The surface that this antibody Fv covered ran across the target's beta strands, along a loop and onto neighbouring helices, mixing acidic and basic side chains with exposed backbone. The target was an RNA polymerase-binding regulatory protein from Lactobacillaceae, in the Spx subfamily of the arsenate reductase (ArsC) family. All structures and binding effects here were predicted by computer, not measured in a laboratory.

The target sequence was: MIRLYTQSSCHSSRVARQWLEAHGIEFKEKNFSVDSPTVQDLKRILSLTEHGVDDIISARSKDYPEIAPKLPEMPLNEALKLLCDHPKLLRRPIIISDSKIQVGFNEDDIRQFIPRPVRRLKFNALLSRLDGNTGDHIINKRMVE

The starting design was: VH: QVQLQESGPGLVKPSETLSLTCTVSGFSVSSGSWHWVRQAPGKGLEWLGVINSRRITNYNTPFTSRLTISVDTSKNQFSLKLSSVTAADTAVYYCARIDSLDVDHWGQGTLVTVSS VL: EIVLTQSPDFQSVTPKEKVTITCRASQSVSMVLHWYQQKPDQSPKLLIKHASTLESGIPSRFSGSGSGTDFTLTINSLEAEDAATYYCQQMYAVPSTFGQGTKLEIK

Numbering ran sequentially along each chain, and antibody residues were marked VH or VL. The starting design served as the first running best.

The first mutant, VH phenylalanine 27 to isoleucine with VH aspartate 99 to isoleucine, was predicted to be a far weaker binder. VH Phe27 had only grazed target Thr38, whereas VH Asp99 had formed a salt bridge with target Lys30, despite lying near the target's acidic Asp35 and Asp41. The mutant could not be placed reliably on the target. Losing the bridge was a plausible cause, but the changes were never separated.

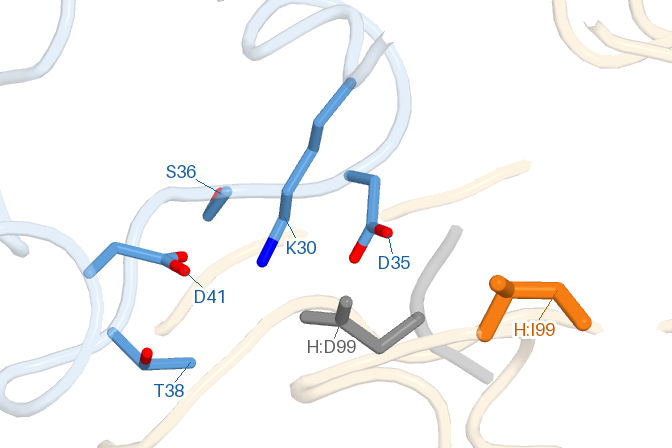
VH aspartate 99 to isoleucine, with the old side chain in gray, the new in orange, and target residues including Lys30, Asp35 and Asp41 in blue. Dashes in these pictures mark polar contacts in a single prediction; only those that persist from model to model count as bonds in the text.

When VH serine 33 to asparagine was introduced, the computed verdict for binding was severe impairment. The serine had hydrogen-bonded to the backbone of target Ser36. No dependable complex emerged, so the contacts offered no explanation.

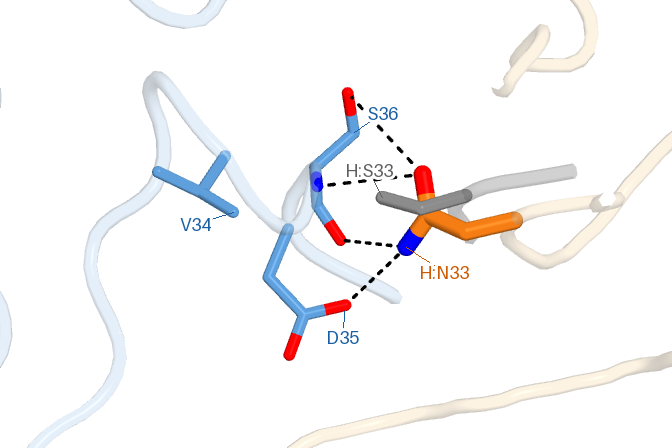
VH serine 33 to asparagine, beside target Val34, Asp35 and Ser36.

After VH asparagine 52 to threonine and VH serine 100 to histidine, predicted affinity was greatly reduced. VH Asn52 had hydrogen-bonded to the backbone of target Ser33 and Val34, while VH Ser100 held target Asp35 through both side chain and backbone. The mutant's placement was uncertain. A shorter threonine or a bulkier histidine could each have disturbed this hold on the loop.

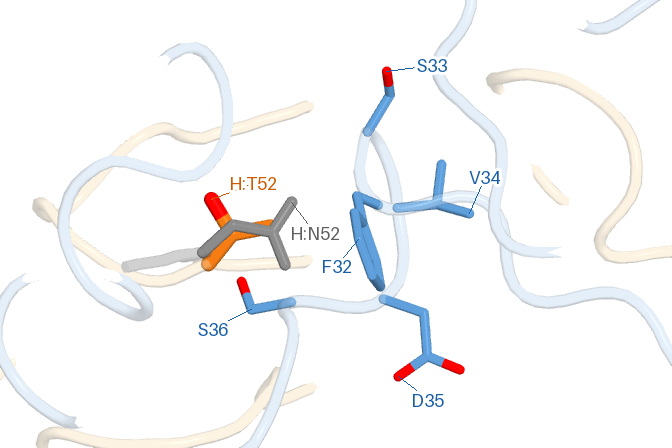
VH asparagine 52 to threonine, along the target stretch from Phe32 to Ser36.

For VH serine 53 to threonine with VH arginine 55 to glycine, the predicted outcome was a large loss of affinity. VH Ser53 had made a backbone hydrogen bond to target Ser36 and rested against target Asp85, while VH Arg55 merely brushed target Asp85 and His86. Without a trustworthy complex, crowding by threonine and loosening by glycine both remained guesses.

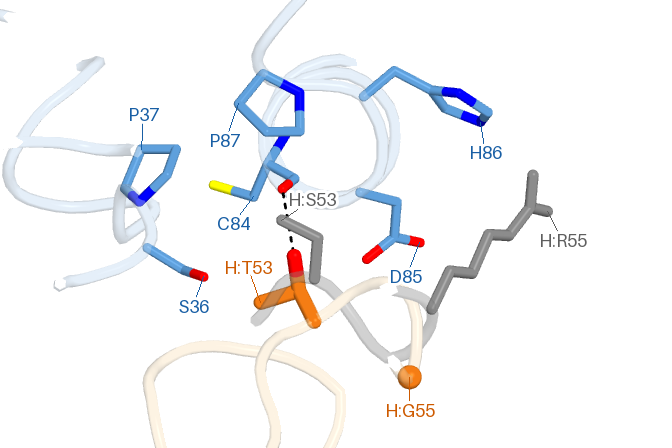
VH serine 53 to threonine and arginine 55 to glycine, near target Ser36, Asp85 and His86.

As a variant of the running best, VH serine 33 to asparagine with VL valine 94 to glutamate was predicted to be a stronger binder. VH Asn33 kept the bond to the backbone of target Ser36, packed against that residue and added a hydrogen bond to target Asp35. VL Glu94 lay against target Val34, as the valine had, and also reached target Ser33. Elsewhere, VH Ser31 lost its bond to the backbone of target Val39, and VH Asp99 its packing against target Lys30. Since the asparagine alone had fared so badly, it apparently depended on its partner. Both changes were carried forward.

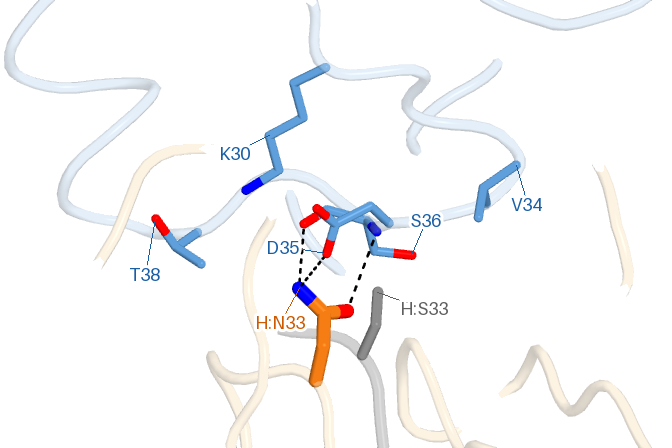
VH serine 33 to asparagine, among target Lys30, Asp35, Ser36 and Thr38.

With VH asparagine 33 back to serine and VH aspartate 99 to glutamine, the modelled verdict was heavily impaired binding. Serine probably could not match the asparagine's reach to target Asp35, and neutral glutamine could not form a salt bridge with target Lys30. Either might have mattered, and no credible binding arrangement was found.

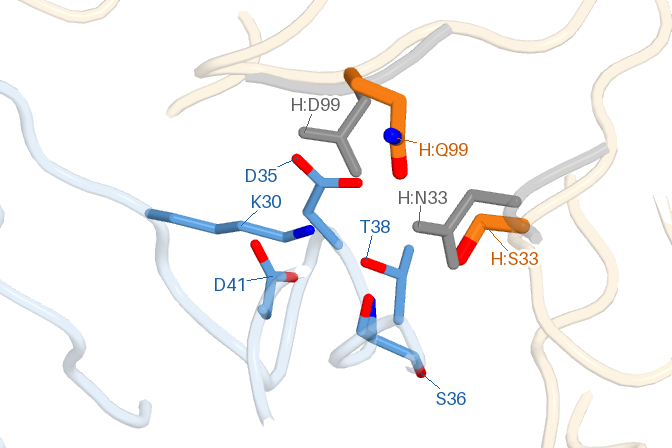
VH asparagine 33 to serine and aspartate 99 to glutamine, laid onto the earlier design's pose near target Lys30, Asp35 and Asp41.

Expected affinity after VH serine 31 to arginine and VH asparagine 33 to serine was sharply reduced. VH Ser31 had sat at the fringe of target Thr38 and Val39, and VH Asn33 had bonded to target Asp35 and Ser36. Again the complex was too uncertain to read. Arginine's bulk, the missing asparagine or both could have been responsible.

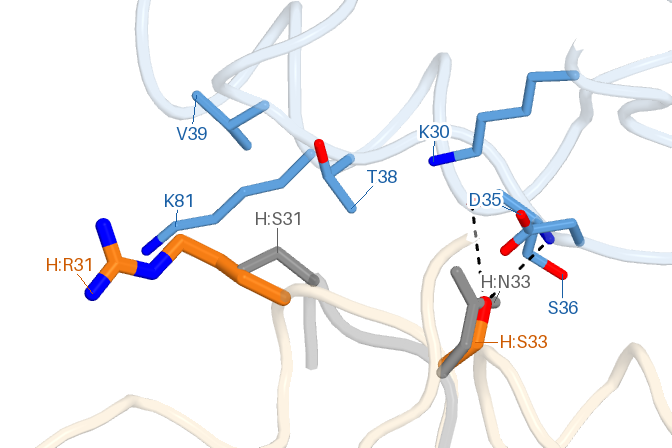
VH serine 31 to arginine and asparagine 33 to serine, with target Asp35, Ser36, Thr38 and Val39.

Next came VH serine 53 to threonine with VL alanine 93 to isoleucine, and the prediction was a steep loss of affinity. VH Ser53 had lightly touched target Cys84 and Asp85, whereas the threonine's backbone bonded to target Lys81. VL Ala93 had skimmed target Val34, but the isoleucine found no lasting contact. VH Arg54 gained packing against target Asp85, while VH Ile56 left target Pro87 and VL Ser30 lost its bond to target Glu21, suggesting a shifted fit. Both mutants containing VH Thr53 fared poorly, though neither isolated it.

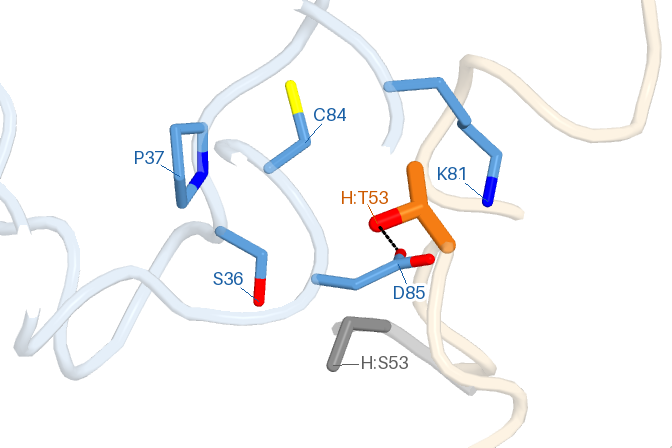
VH serine 53 to threonine, near target Lys81, Cys84 and Asp85.

The mutant combining VH serine 31 to aspartate and VL serine 96 to leucine was computed to bind more strongly than the running best. Where the serine had hardly touched, VH Asp31 packed against target Thr38 and Val39 and hydrogen-bonded to the latter's backbone. A carboxylate suits exposed backbone amides at the start of a helix, which may have helped here. VL Leu96 just reached target Val34, where the serine had made no steady contact. VH Arg54 settled against target Asp85, and VH Ile56 came off target Pro87. This became the running best.

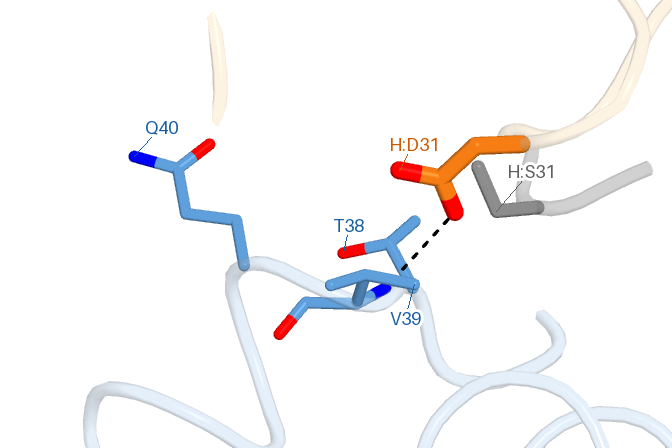
VH serine 31 to aspartate, beside target Thr38, Val39 and Gln40.

When VH glycine 32 to alanine and VH leucine 101 to isoleucine were introduced, the predicted verdict was essentially no change. The alanine, like the glycine, only grazed target Thr38. VH Leu101 had covered target Arg3, Tyr5, Lys28 and Lys30, and the isoleucine traded the tyrosine for target Met1 and Glu29. Among other shifts, VH Asp102 gained a salt bridge with target Arg3, while VH Asp31 let go of target Val39. Gains and losses seemed to cancel, and neither change was kept.

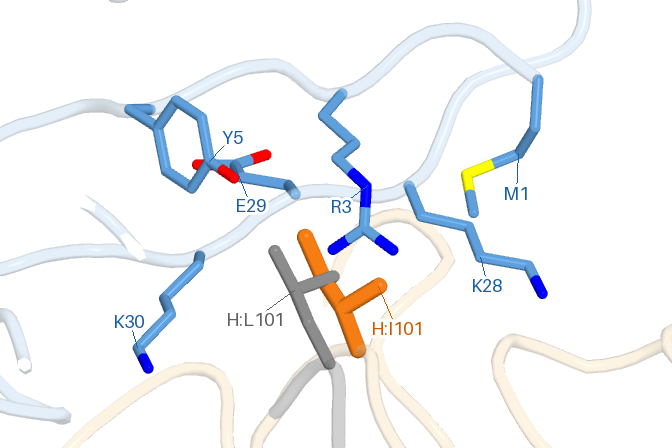
VH leucine 101 to isoleucine, with target Met1, Arg3, Tyr5 and Lys28 to Lys30.

After VH leucine 101 to glutamate, computed affinity was much reduced. An acid might have looked attractive beside target Arg3, Lys28 and Lys30, yet no reliable complex resulted. The leucine had presumably been using the nonpolar stems of those side chains and the ring of target Tyr5, where burying a charge would be costly.

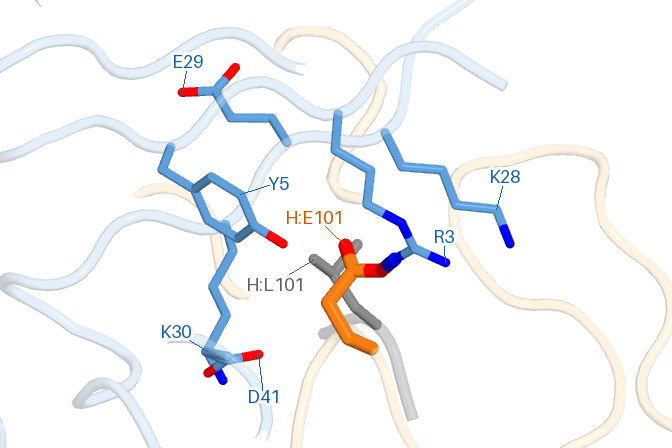
VH leucine 101 to glutamate, among target Arg3, Tyr5, Lys28 and Lys30.

For VH aspartate 31 back to serine, the predicted outcome was a loss of affinity. The packing against target Thr38 and Val39 and the backbone hydrogen bond gave way to a faint touch on target Thr38, and VH Ser53 lost a bond to target Asp85. Because VL Leu96 stayed in place, this mutant isolated a contribution from the aspartate, which was retained.

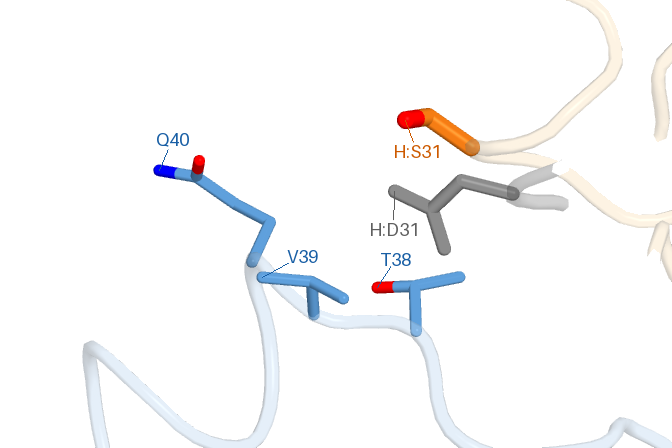
VH aspartate 31 to serine, beside target Thr38, Val39 and Gln40.

As a variant of the running best, VL tyrosine 92 to methionine was modelled as a stronger binder. The tyrosine had packed against target Arg17 and hydrogen-bonded to it. Methionine lay against target Glu29 instead, preserving the backbone bond to target Asn31, and VH Arg55 gained a hydrogen bond to target His86. The flexible side chain may have let the whole Fv seat better. The change was carried forward.

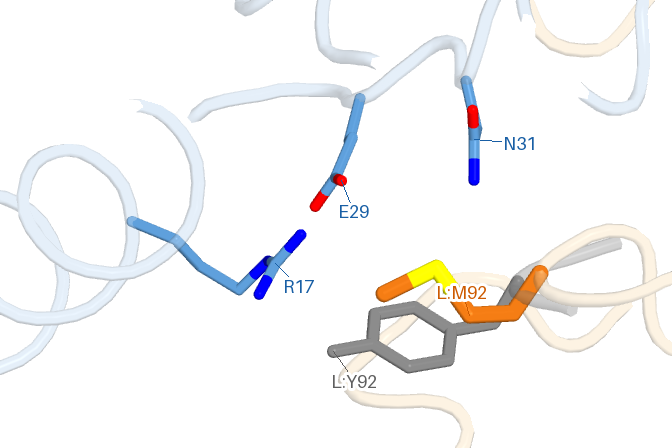
VL tyrosine 92 to methionine, with target Arg17, Glu29 and Asn31.

With VL histidine 50 to arginine, the computed verdict for binding was major impairment. The histidine had rested on target Lys28 and hydrogen-bonded to the backbone of target Glu29. Arginine kept the packing but lost the bond and put a positive charge beside the lysine. Repulsion probably unsettled the fit, since VL Thr53, VH Leu101 and VH Asp31 all lost some packing too.

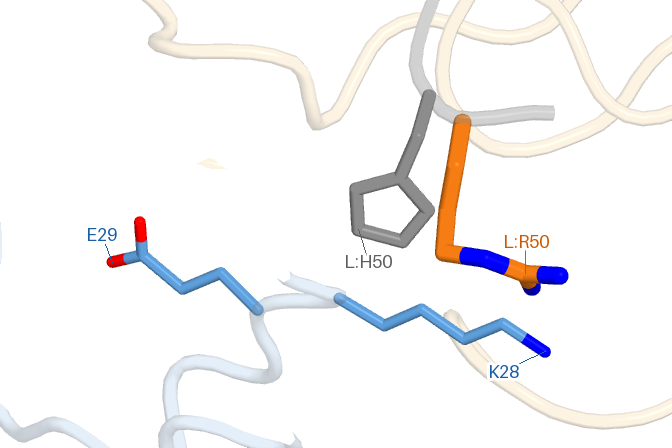
VL histidine 50 to arginine, next to target Lys28 and Glu29.

The best design overall therefore carried VH Asp31 and Asn33 with VL Met92, Glu94 and Leu96. It was predicted to bind far better than the start, and its interface was modelled with confidence.

Its sequence was: VH: QVQLQESGPGLVKPSETLSLTCTVSGFSVSDGNWHWVRQAPGKGLEWLGVINSRRITNYNTPFTSRLTISVDTSKNQFSLKLSSVTAADTAVYYCARIDSLDVDHWGQGTLVTVSS VL: EIVLTQSPDFQSVTPKEKVTITCRASQSVSMVLHWYQQKPDQSPKLLIKHASTLESGIPSRFSGSGSGTDFTLTINSLEAEDAATYYCQQMMAEPLTFGQGTKLEIK

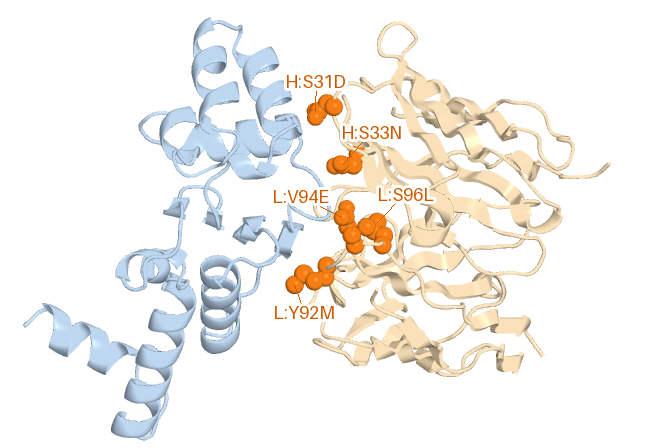
The whole final complex, with the target in pale blue, the binder in pale orange, and side chains that differed from the start as orange spheres.

So what did this target want? Along its loop and the adjoining helix, the predictions favored compact hydrogen-bonding side chains: VH Asp31 at target Val39, VH Ser100 at target Asp35, and VH Asn33 at target Asp35 and Ser36, provided VL Glu94 accompanied it. On the strands, they favored an aliphatic residue at VH 101, methionine over tyrosine at VL 92, and histidine over arginine at VL 50. The better-ranked designs also kept VH Asp99 opposite target Lys30.

The predictions argued against an acid at VH 101 and a positive charge facing target Lys28. More tentatively, because these changes came only in pairs, they discouraged arginine at VH 31 and replacing VH Asn52, Ser53, Asp99 or Ser100.